The binder covers an acidic surface of bacterial guanylate kinase, where helices and loops present aspartates and glutamates among glutamines and small nonpolar patches. All structures and outcomes described here are computed predictions, not laboratory measurements.

The target sequence is: MLKSEEGKLIILSGPSAVGKGTVITALMDEYQDISYSVSVTTRQPRVDEEDGVDYFFVSETEFKEMIDNDEFIEWAKVHENYYGTPKKCVEDTLASGQDVILEIDIQGAAQVKKSYQQGVFIFLAPPSLEELEARIQKRGTDSQKAIEVRMENATEEMERAENYDYIVVNDEVEEAVEKVKSVIIAERCKVD

The starting design, an 88-residue helical minibinder, is: HETLAQAFRNVRRRFFGRYDAGGRRPSEELEREIREDVRRHLGPRLSEEEFEELVRRQLEVVRSGSVKAQRRYHALMWKLFTRIKAAQ

Predicted structure:
Amino acid sequence: MLKSEEGKLIILSGPSAVGKGTVITALMDEYQDISYSVSVTTRQPRVDEEDGVDYFFVSETEFKEMIDNDEFIEWAKVHENYYGTPKKCVEDTLASGQDVILEIDIQGAAQVKKSYQQGVFIFLAPPSLEELEARIQKRGTDSQKAIEVRMENATEEMERAENYDYIVVNDEVEEAVEKVKSVIIAERCKVD
Amino acid sequence: HETLAQAFRNVRRRFFGRYDAGGRRPSEELEREIREDVRRHLGPRLSEEEFEELVRRQLEVVRSGSVKAQRRYHALMWKLFTRIKAAQ
């Protein structure tokens, strides 16, 4: 046996507006046998959403029970709803030999690192803070003060990127996707 | 002898990077190939209903390559893996 049968846990993190979702969508268009982790949420399903496919939809009571039973790799409250990454789904998928990618913020990534130190941590970075600010401003939905706060947060997040296993700059999406794919392929070949 | 994880990985990766979004291959030919592959690796472990559903979901992935088709396929594979592993 030259290779582990388990899949790799891939953590993709980075500042808001860096394009994490765009990179993951483009990566999945290539059909690389990578599972996009299905989160648990207390939000009500939308008309086109399917339980167990888009999310596991649960009540707030059920979510809090899962917290108490340590059933999440990471979880957070976002506005009025909870979101979490279920341990069982991730671990079963890895055991089936499929890689799992988690798109999570820096705080969530820290939670994962405590429990899954052998995960592959990738920081997706903008080409510059100027380019990131330009992307945030193009949305046009934030006040100038809100933009300043987001940029201060992004600056601090960029300073912590050196704690990751890999840094990938997202200047051109196709190049960023190729680099992320290269990391995953290399990790599949890793001798443990 | 193929482990459970190897069997699932082999089925998932049979058409890796080989989408037929243009429909160049007849659906009957692709479905036959998928059936043979699924039967070889997982046939003894699946009910007839599970077998037919897995074939349908894999064909959908090969034809569209869409993220939603991939998610539905992986959700089914996770359910099957979990069920079979629990029975061991």

Each mutant is made from, and compared with, the best design so far, called the parent.

## W78L

In binder helix 4, W78 lies against target F56, C89 and D92 and hydrogen-bonds to D92. If W78L is introduced, predicted binding improves, and the mutant becomes the parent. Leucine contacts target C89, D92 and T93, suggesting that a compact nonpolar fit matters more than the hydrogen bond.

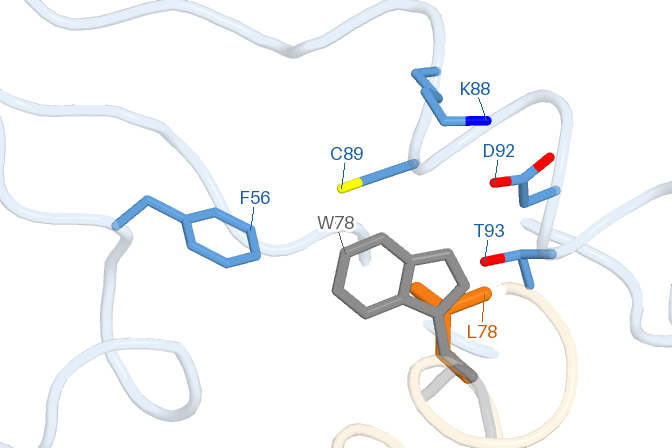
W78L beside target F56, C89, D92 and T93, with the old side chain gray, the new one orange and target residues blue. In every panel, a dashed line is a polar contact in that particular model; the description keeps to bonds found in a majority of the models.

## F16A, V61F and V67Q

Binder loop residue F16 rests on target Y31, Q32 and D33, while V61 (helix 3) and V67 (helix 4) have no stable partners in the parent. Carrying F16A, V61F and V67Q, the binder is predicted to bind better, and all three are kept. A16 only grazes target Q32, F61 packs against it, and Q67 hydrogen-bonds to target D29 and the T25 backbone. The new contacts may outweigh those lost, though no single replacement can be credited.

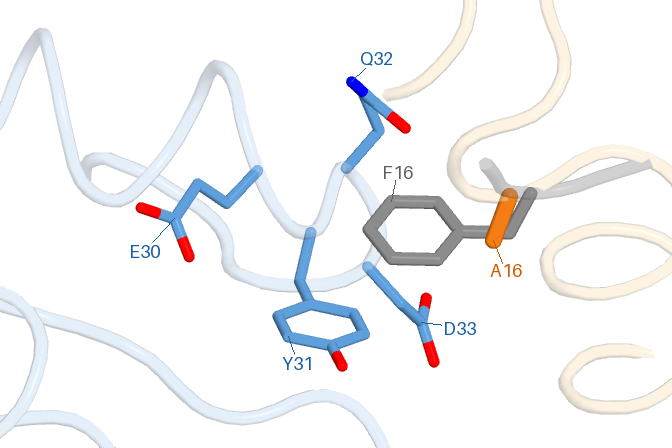
F16A beside target Y31, Q32 and D33.

## A5G

A5, in binder helix 1, sits against target S96. With A5G in place, the binder is predicted to underperform the parent. Glycine scarcely reaches target A95 and S96, and binder T3 stops packing against target E5. The methyl group probably supports both packing and helix stability.

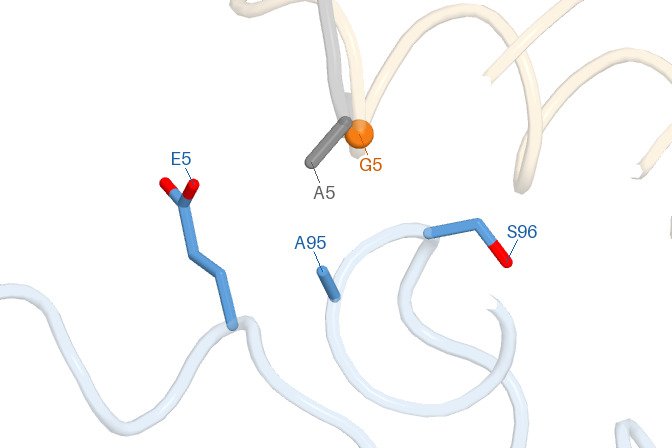
A5G beside target E5, A95 and S96.

## F61E

Binder F61 leans on target Q32. If F61E is introduced, binding is expected to weaken. Glutamate finds no lasting partner, and binder K68 loses contact with target V53. A negative charge is probably a poor substitute for ring packing near this acidic surface.

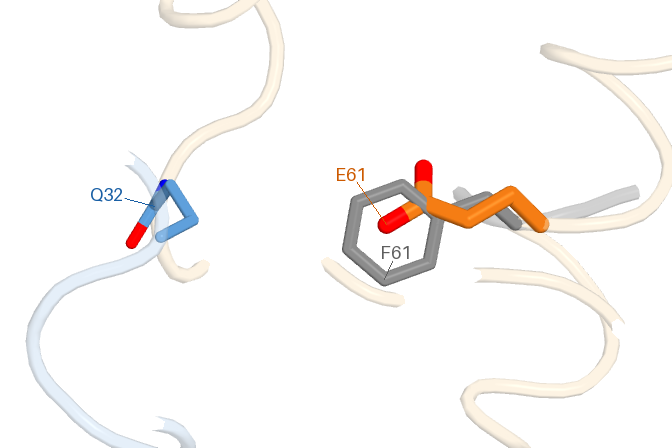
F61E beside target Q32.

## F61Y and Q70I

Binder F61 contacts target Q32, while Q70, in helix 4, brushes target M28, Q32 and I34. Carrying F61Y and Q70I, the binder is predicted to bind far worse. Y61 hydrogen-bonds to target D29 and I70 meets target T25, but the binder shifts. Its helix 1 gains contacts around target Q32 and D33, while its T3 leaves target E5 and its R12 releases the target S96 backbone, apparently a poor exchange.

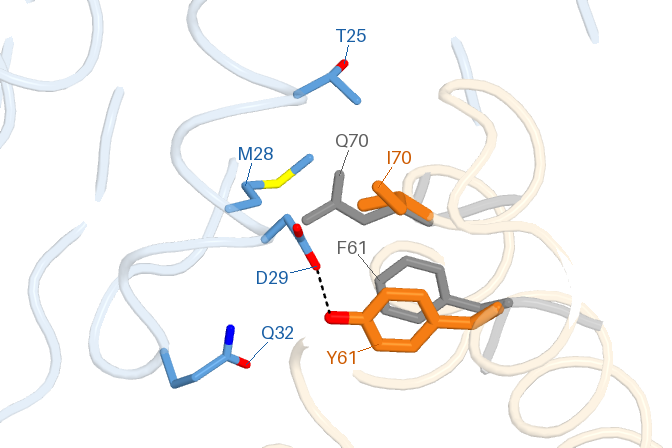
F61Y and Q70I near target T25, D29 and Q32, with the old binder laid onto the new pose.

## T3G, R72W and F81V

Binder loop residue T3 hydrogen-bonds to target E5. In helix 4, R72 forms a salt bridge with target E50 and touches V53, while binder F81 covers target A95 and S96. With T3G, R72W and F81V in place, the binder is predicted to fall far below the parent. It cannot be placed reliably on the target, so contacts cannot identify the cause.

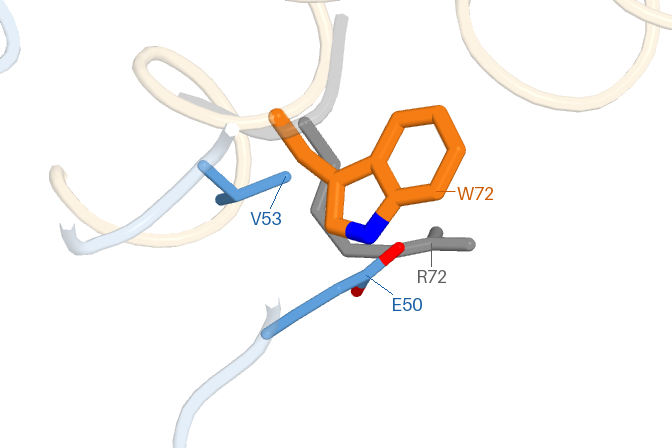
R72W near target E50 and V53, with the mutant laid onto the parent's pose.

## R71M

R71, in binder helix 4, forms a salt bridge with target D54. If R71M is introduced, predicted binding stays about the same, and the parent is retained. Methionine lies along target V53 and D54, which may offset losing the bridge and binder Y19's contact with target Q32.

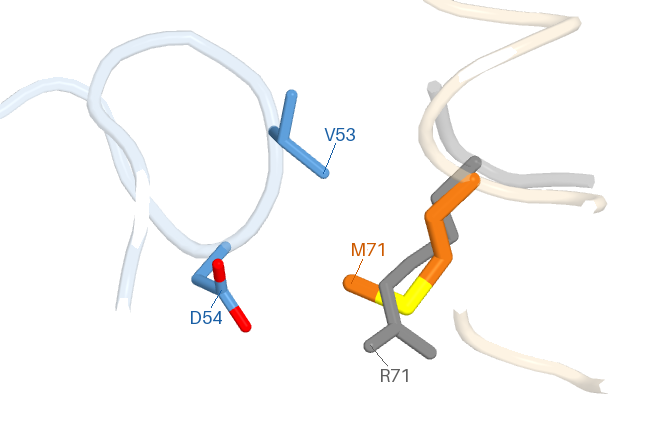
R71M beside target V53 and D54.

## R25E and Y73F

Neither R25, in a binder loop, nor Y73, in helix 4, consistently touches the target. Carrying R25E and Y73F, the binder is predicted to bind better and becomes the parent. The new residues also lack stable partners, and binder Y19 loses its packing against target Q32, so the contacts do not explain the gain.

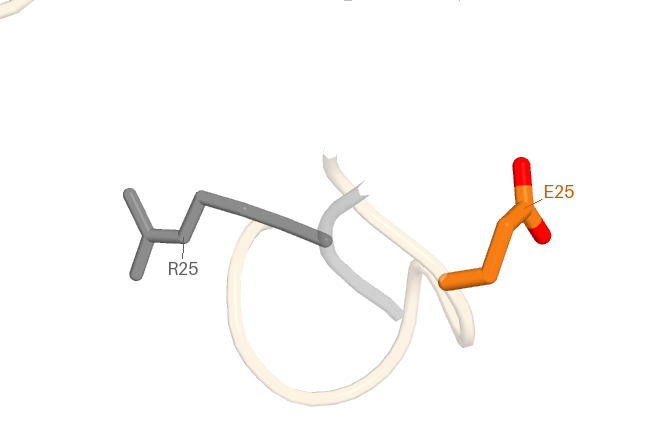
R25E, with the old binder laid onto the new pose and no target residue close enough to draw.

## Q67Y and Q70L

Binder Q67 hydrogen-bonds to target D29 and the T25 backbone, and binder Q70 skims target M28 and Q32. With Q67Y and Q70L in place, the binder is expected to underperform the parent. Y67 rests on target M28, which L70 hardly reaches. Nonpolar contact seems not to repay the lost hydrogen bonds.

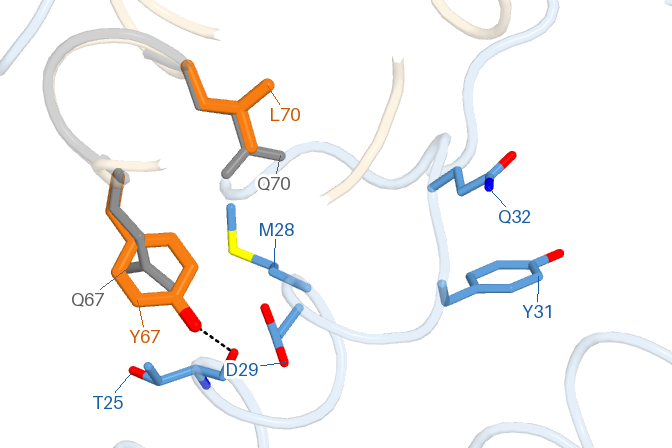
Q67Y and Q70L beside target T25, M28, D29 and Q32.

## R12S

From binder helix 1, R12 forms a salt bridge with target D33, packs against D33 and Q98, and hydrogen-bonds to the S96 backbone and side chain. If R12S is introduced, predicted binding weakens sharply. Serine bonds to target Q98 and the Q32 backbone, and other contacts rearrange. It probably lacks the reach and charge to link target D33 with S96.

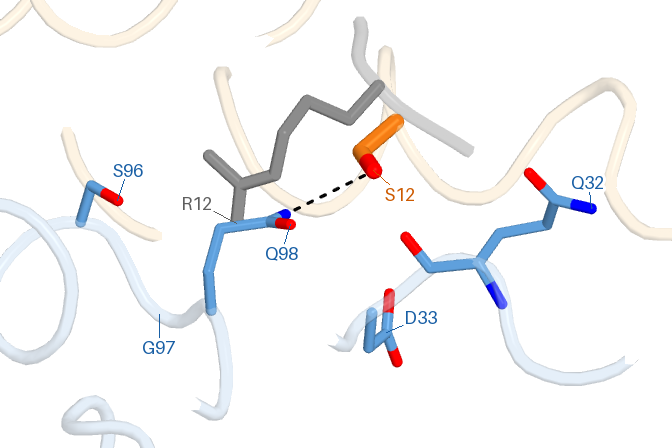
R12S beside target Q32, D33, S96 and Q98.

## G17R, F61V and L78A

Binder loop residue G17 grazes target Q32, F61 packs against it, and L78 contacts target D92 and T93. Carrying G17R, F61V and L78A, the binder is predicted to bind far worse. R17 and V61 make no persistent contact, and A78 only just reaches target T93. Shrinking both packing residues plausibly explains the loss, despite some contacts gained elsewhere.

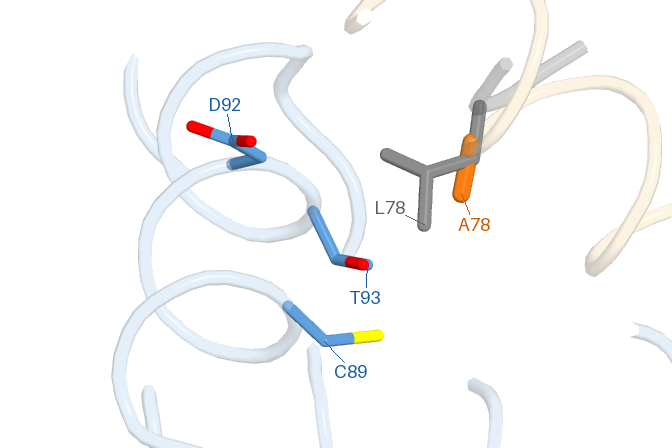
L78A beside target C89, D92 and T93.

## R12K, Q67F and R71L

Binder R12 engages target D33, S96 and Q98, binder Q67 bonds to target T25 and D29, and binder R71 pairs with target D54. With R12K, Q67F and R71L in place, the binder is predicted to underperform the parent greatly. No dependable placement emerges. Disturbing several polar anchors together may be responsible, but lysine cannot be judged separately.

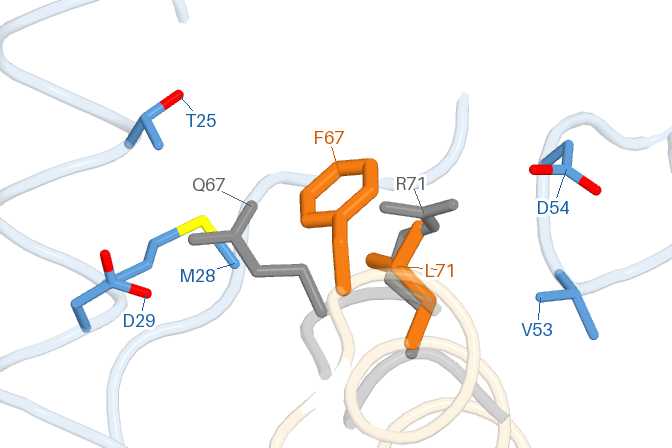
Q67F and R71L near target T25, D29 and D54, with the mutant laid onto the parent's pose.

## R71M and F81Y

Binder R71 pairs with target D54, and binder F81 covers target D92, A95 and S96. If R71M and F81Y are introduced, modelled binding weakens. M71 touches target V53, while Y81 keeps target A95 and S96 but loses D92. Since R71M alone is neutral in an earlier parent, the added hydroxyl is the likelier cause.

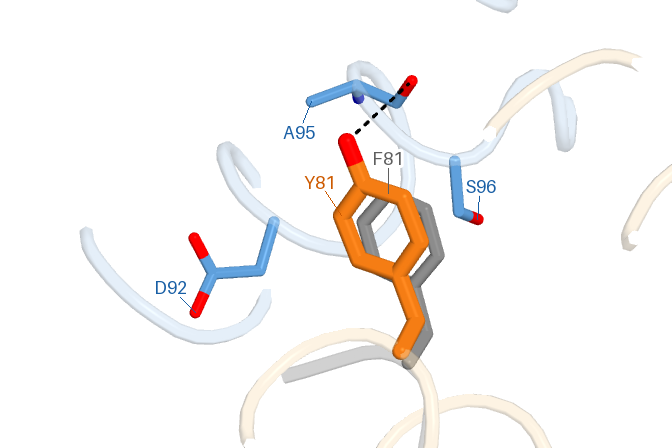
F81Y beside target D92, A95 and S96.

## R13F, L59Y and Q70R

R13, in binder helix 1, forms a salt bridge with target D33, near the target's like-charged R188. Binder L59, in helix 3, has no regular partner, and Q70 brushes target M28 and Q32. Carrying R13F, L59Y and Q70R, the binder is predicted to bind worse. F13 still touches target D33, Y59 remains unengaged, and R70 hydrogen-bonds to the target backbone at M28, Y31, Q32 and I34. These bonds apparently cannot offset losing the salt bridge and binder Q67's bond to target D29.

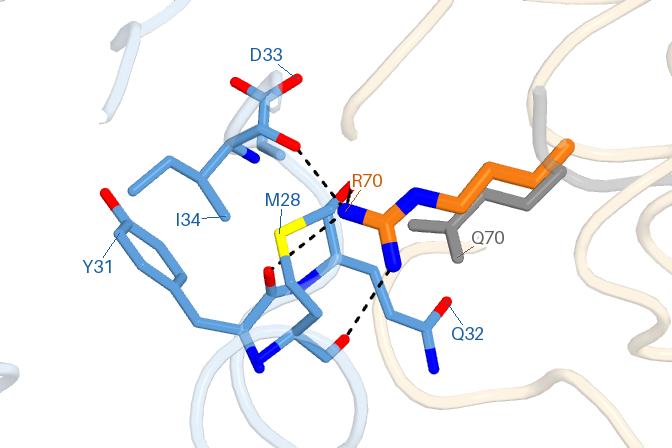
Q70R beside target M28, Y31, Q32 and I34.

## A5Y

Binder A5 sets its methyl group against target S96. With A5Y in place, the binder is predicted to fall far short of the parent. Tyrosine spreads over target M1, E5, S96 and G97, but binder R12 loses its bonds to target S96 and its packing against D33. The ring probably crowds out a more valuable neighbour.

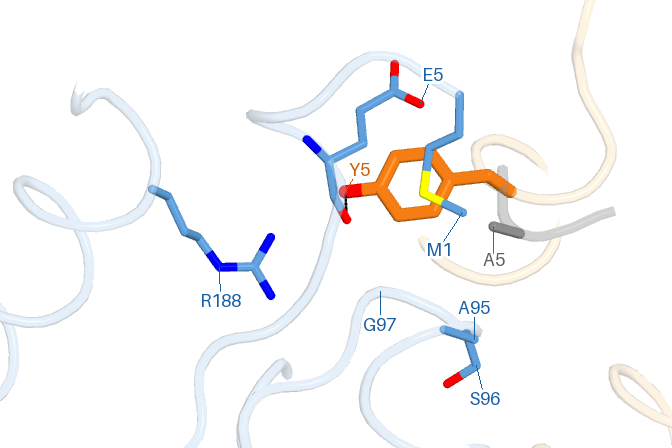
A5Y beside target M1, E5, S96 and G97.

## F61Q and R72F

Binder F61 rests on target Q32, and binder R72 engages target E50 and V53. If F61Q and R72F are introduced, predicted binding weakens greatly. The binder's placement becomes uncertain, so new contacts cannot be assigned. Removing ring packing and a salt bridge together is a plausible cause.

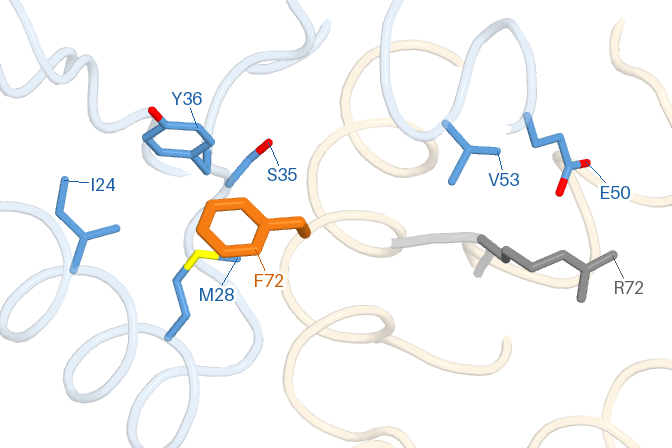
R72F near target Y36, E50 and V53, with the mutant laid onto the parent's pose.

## R12L

Binder R12 links target D33 and S96 while lying against Q98. Carrying R12L, the binder is predicted to bind far worse. Leucine preserves the packing against target D33 and Q98 without the polar bonds, and binder H74 and T82 lose hydrogen bonds to target Q98 and D92, respectively. As with serine, arginine's charged tip appears to be what is missing.

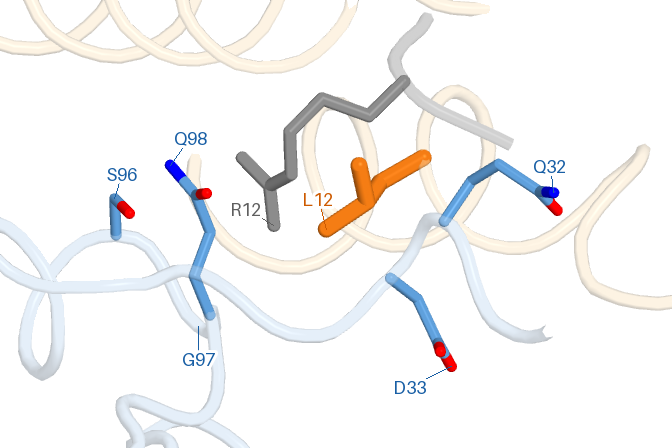
R12L beside target D33, S96 and Q98.

## Q67H, R72A and K85G

Along binder helix 4, Q67 bonds to target T25 and D29, R72 engages target E50 and V53, and K85 skims target D92 and A95. With Q67H, R72A and K85G in place, the binder is expected to underperform the parent. H67 keeps the bond to target D29 and packs against T25 and M28, A72 retains only target V53, and G85 makes no lasting contact. Binder R57 takes over the salt bridge to target E50, but binder T82 loses its bond to target D92, perhaps because glycine loosens the helix end.

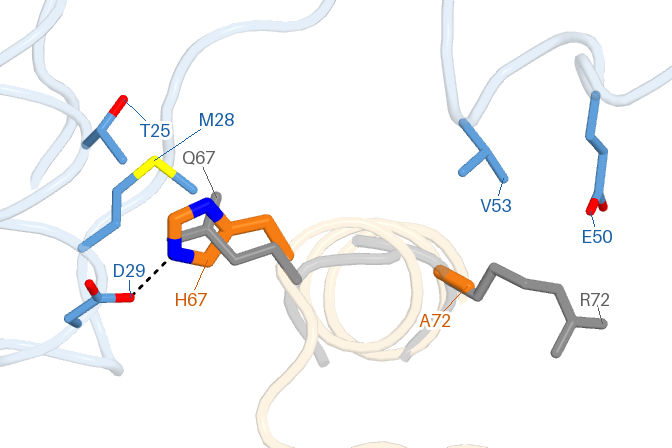
Q67H and R72A beside target T25, M28, D29, E50 and V53.

## The resulting interface

The best design carries F16A, R25E, V61F, V67Q, Y73F and W78L. Its interface is modelled with confidence, and its predicted binding is far better than that of the starting design.

Its sequence is: HETLAQAFRNVRRRFAGRYDAGGREPSEELEREIREDVRRHLGPRLSEEEFEELVRRQLEFVRSGSQKAQRRFHALMLKLFTRIKAAQ

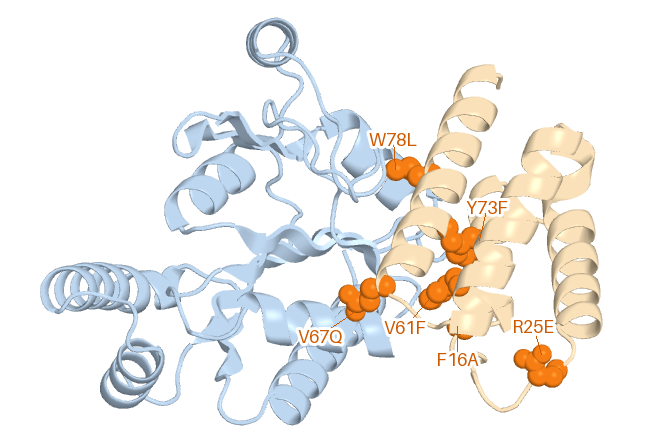
The final complex, with the target pale blue, the binder pale orange and side chains that differ from the start as orange spheres.

The predictions favor a binder that meets this acidic surface with long basic side chains and closely fitted packing. The clearest preferences are for arginine at binder position 12, linking target D33 and S96, and for alanine at position 5, where both glycine and tyrosine do worse. Leucine is preferred to tryptophan at binder position 78, against target D92 and T93, and phenylalanine to glutamate at position 61, against target Q32.

Combined replacements suggest, less firmly, keeping binder Q67 for target T25 and D29, R13 for target D33, R72 for target E50, and F81 for target D92, A95 and S96. Binder position 71 tolerates methionine, while binder K68, H74 and T82 make polar contacts whose value is untested. The predictions disfavor removing or crowding the binder's R12, placing an acid at position 61, and giving up several polar anchors for nonpolar bulk.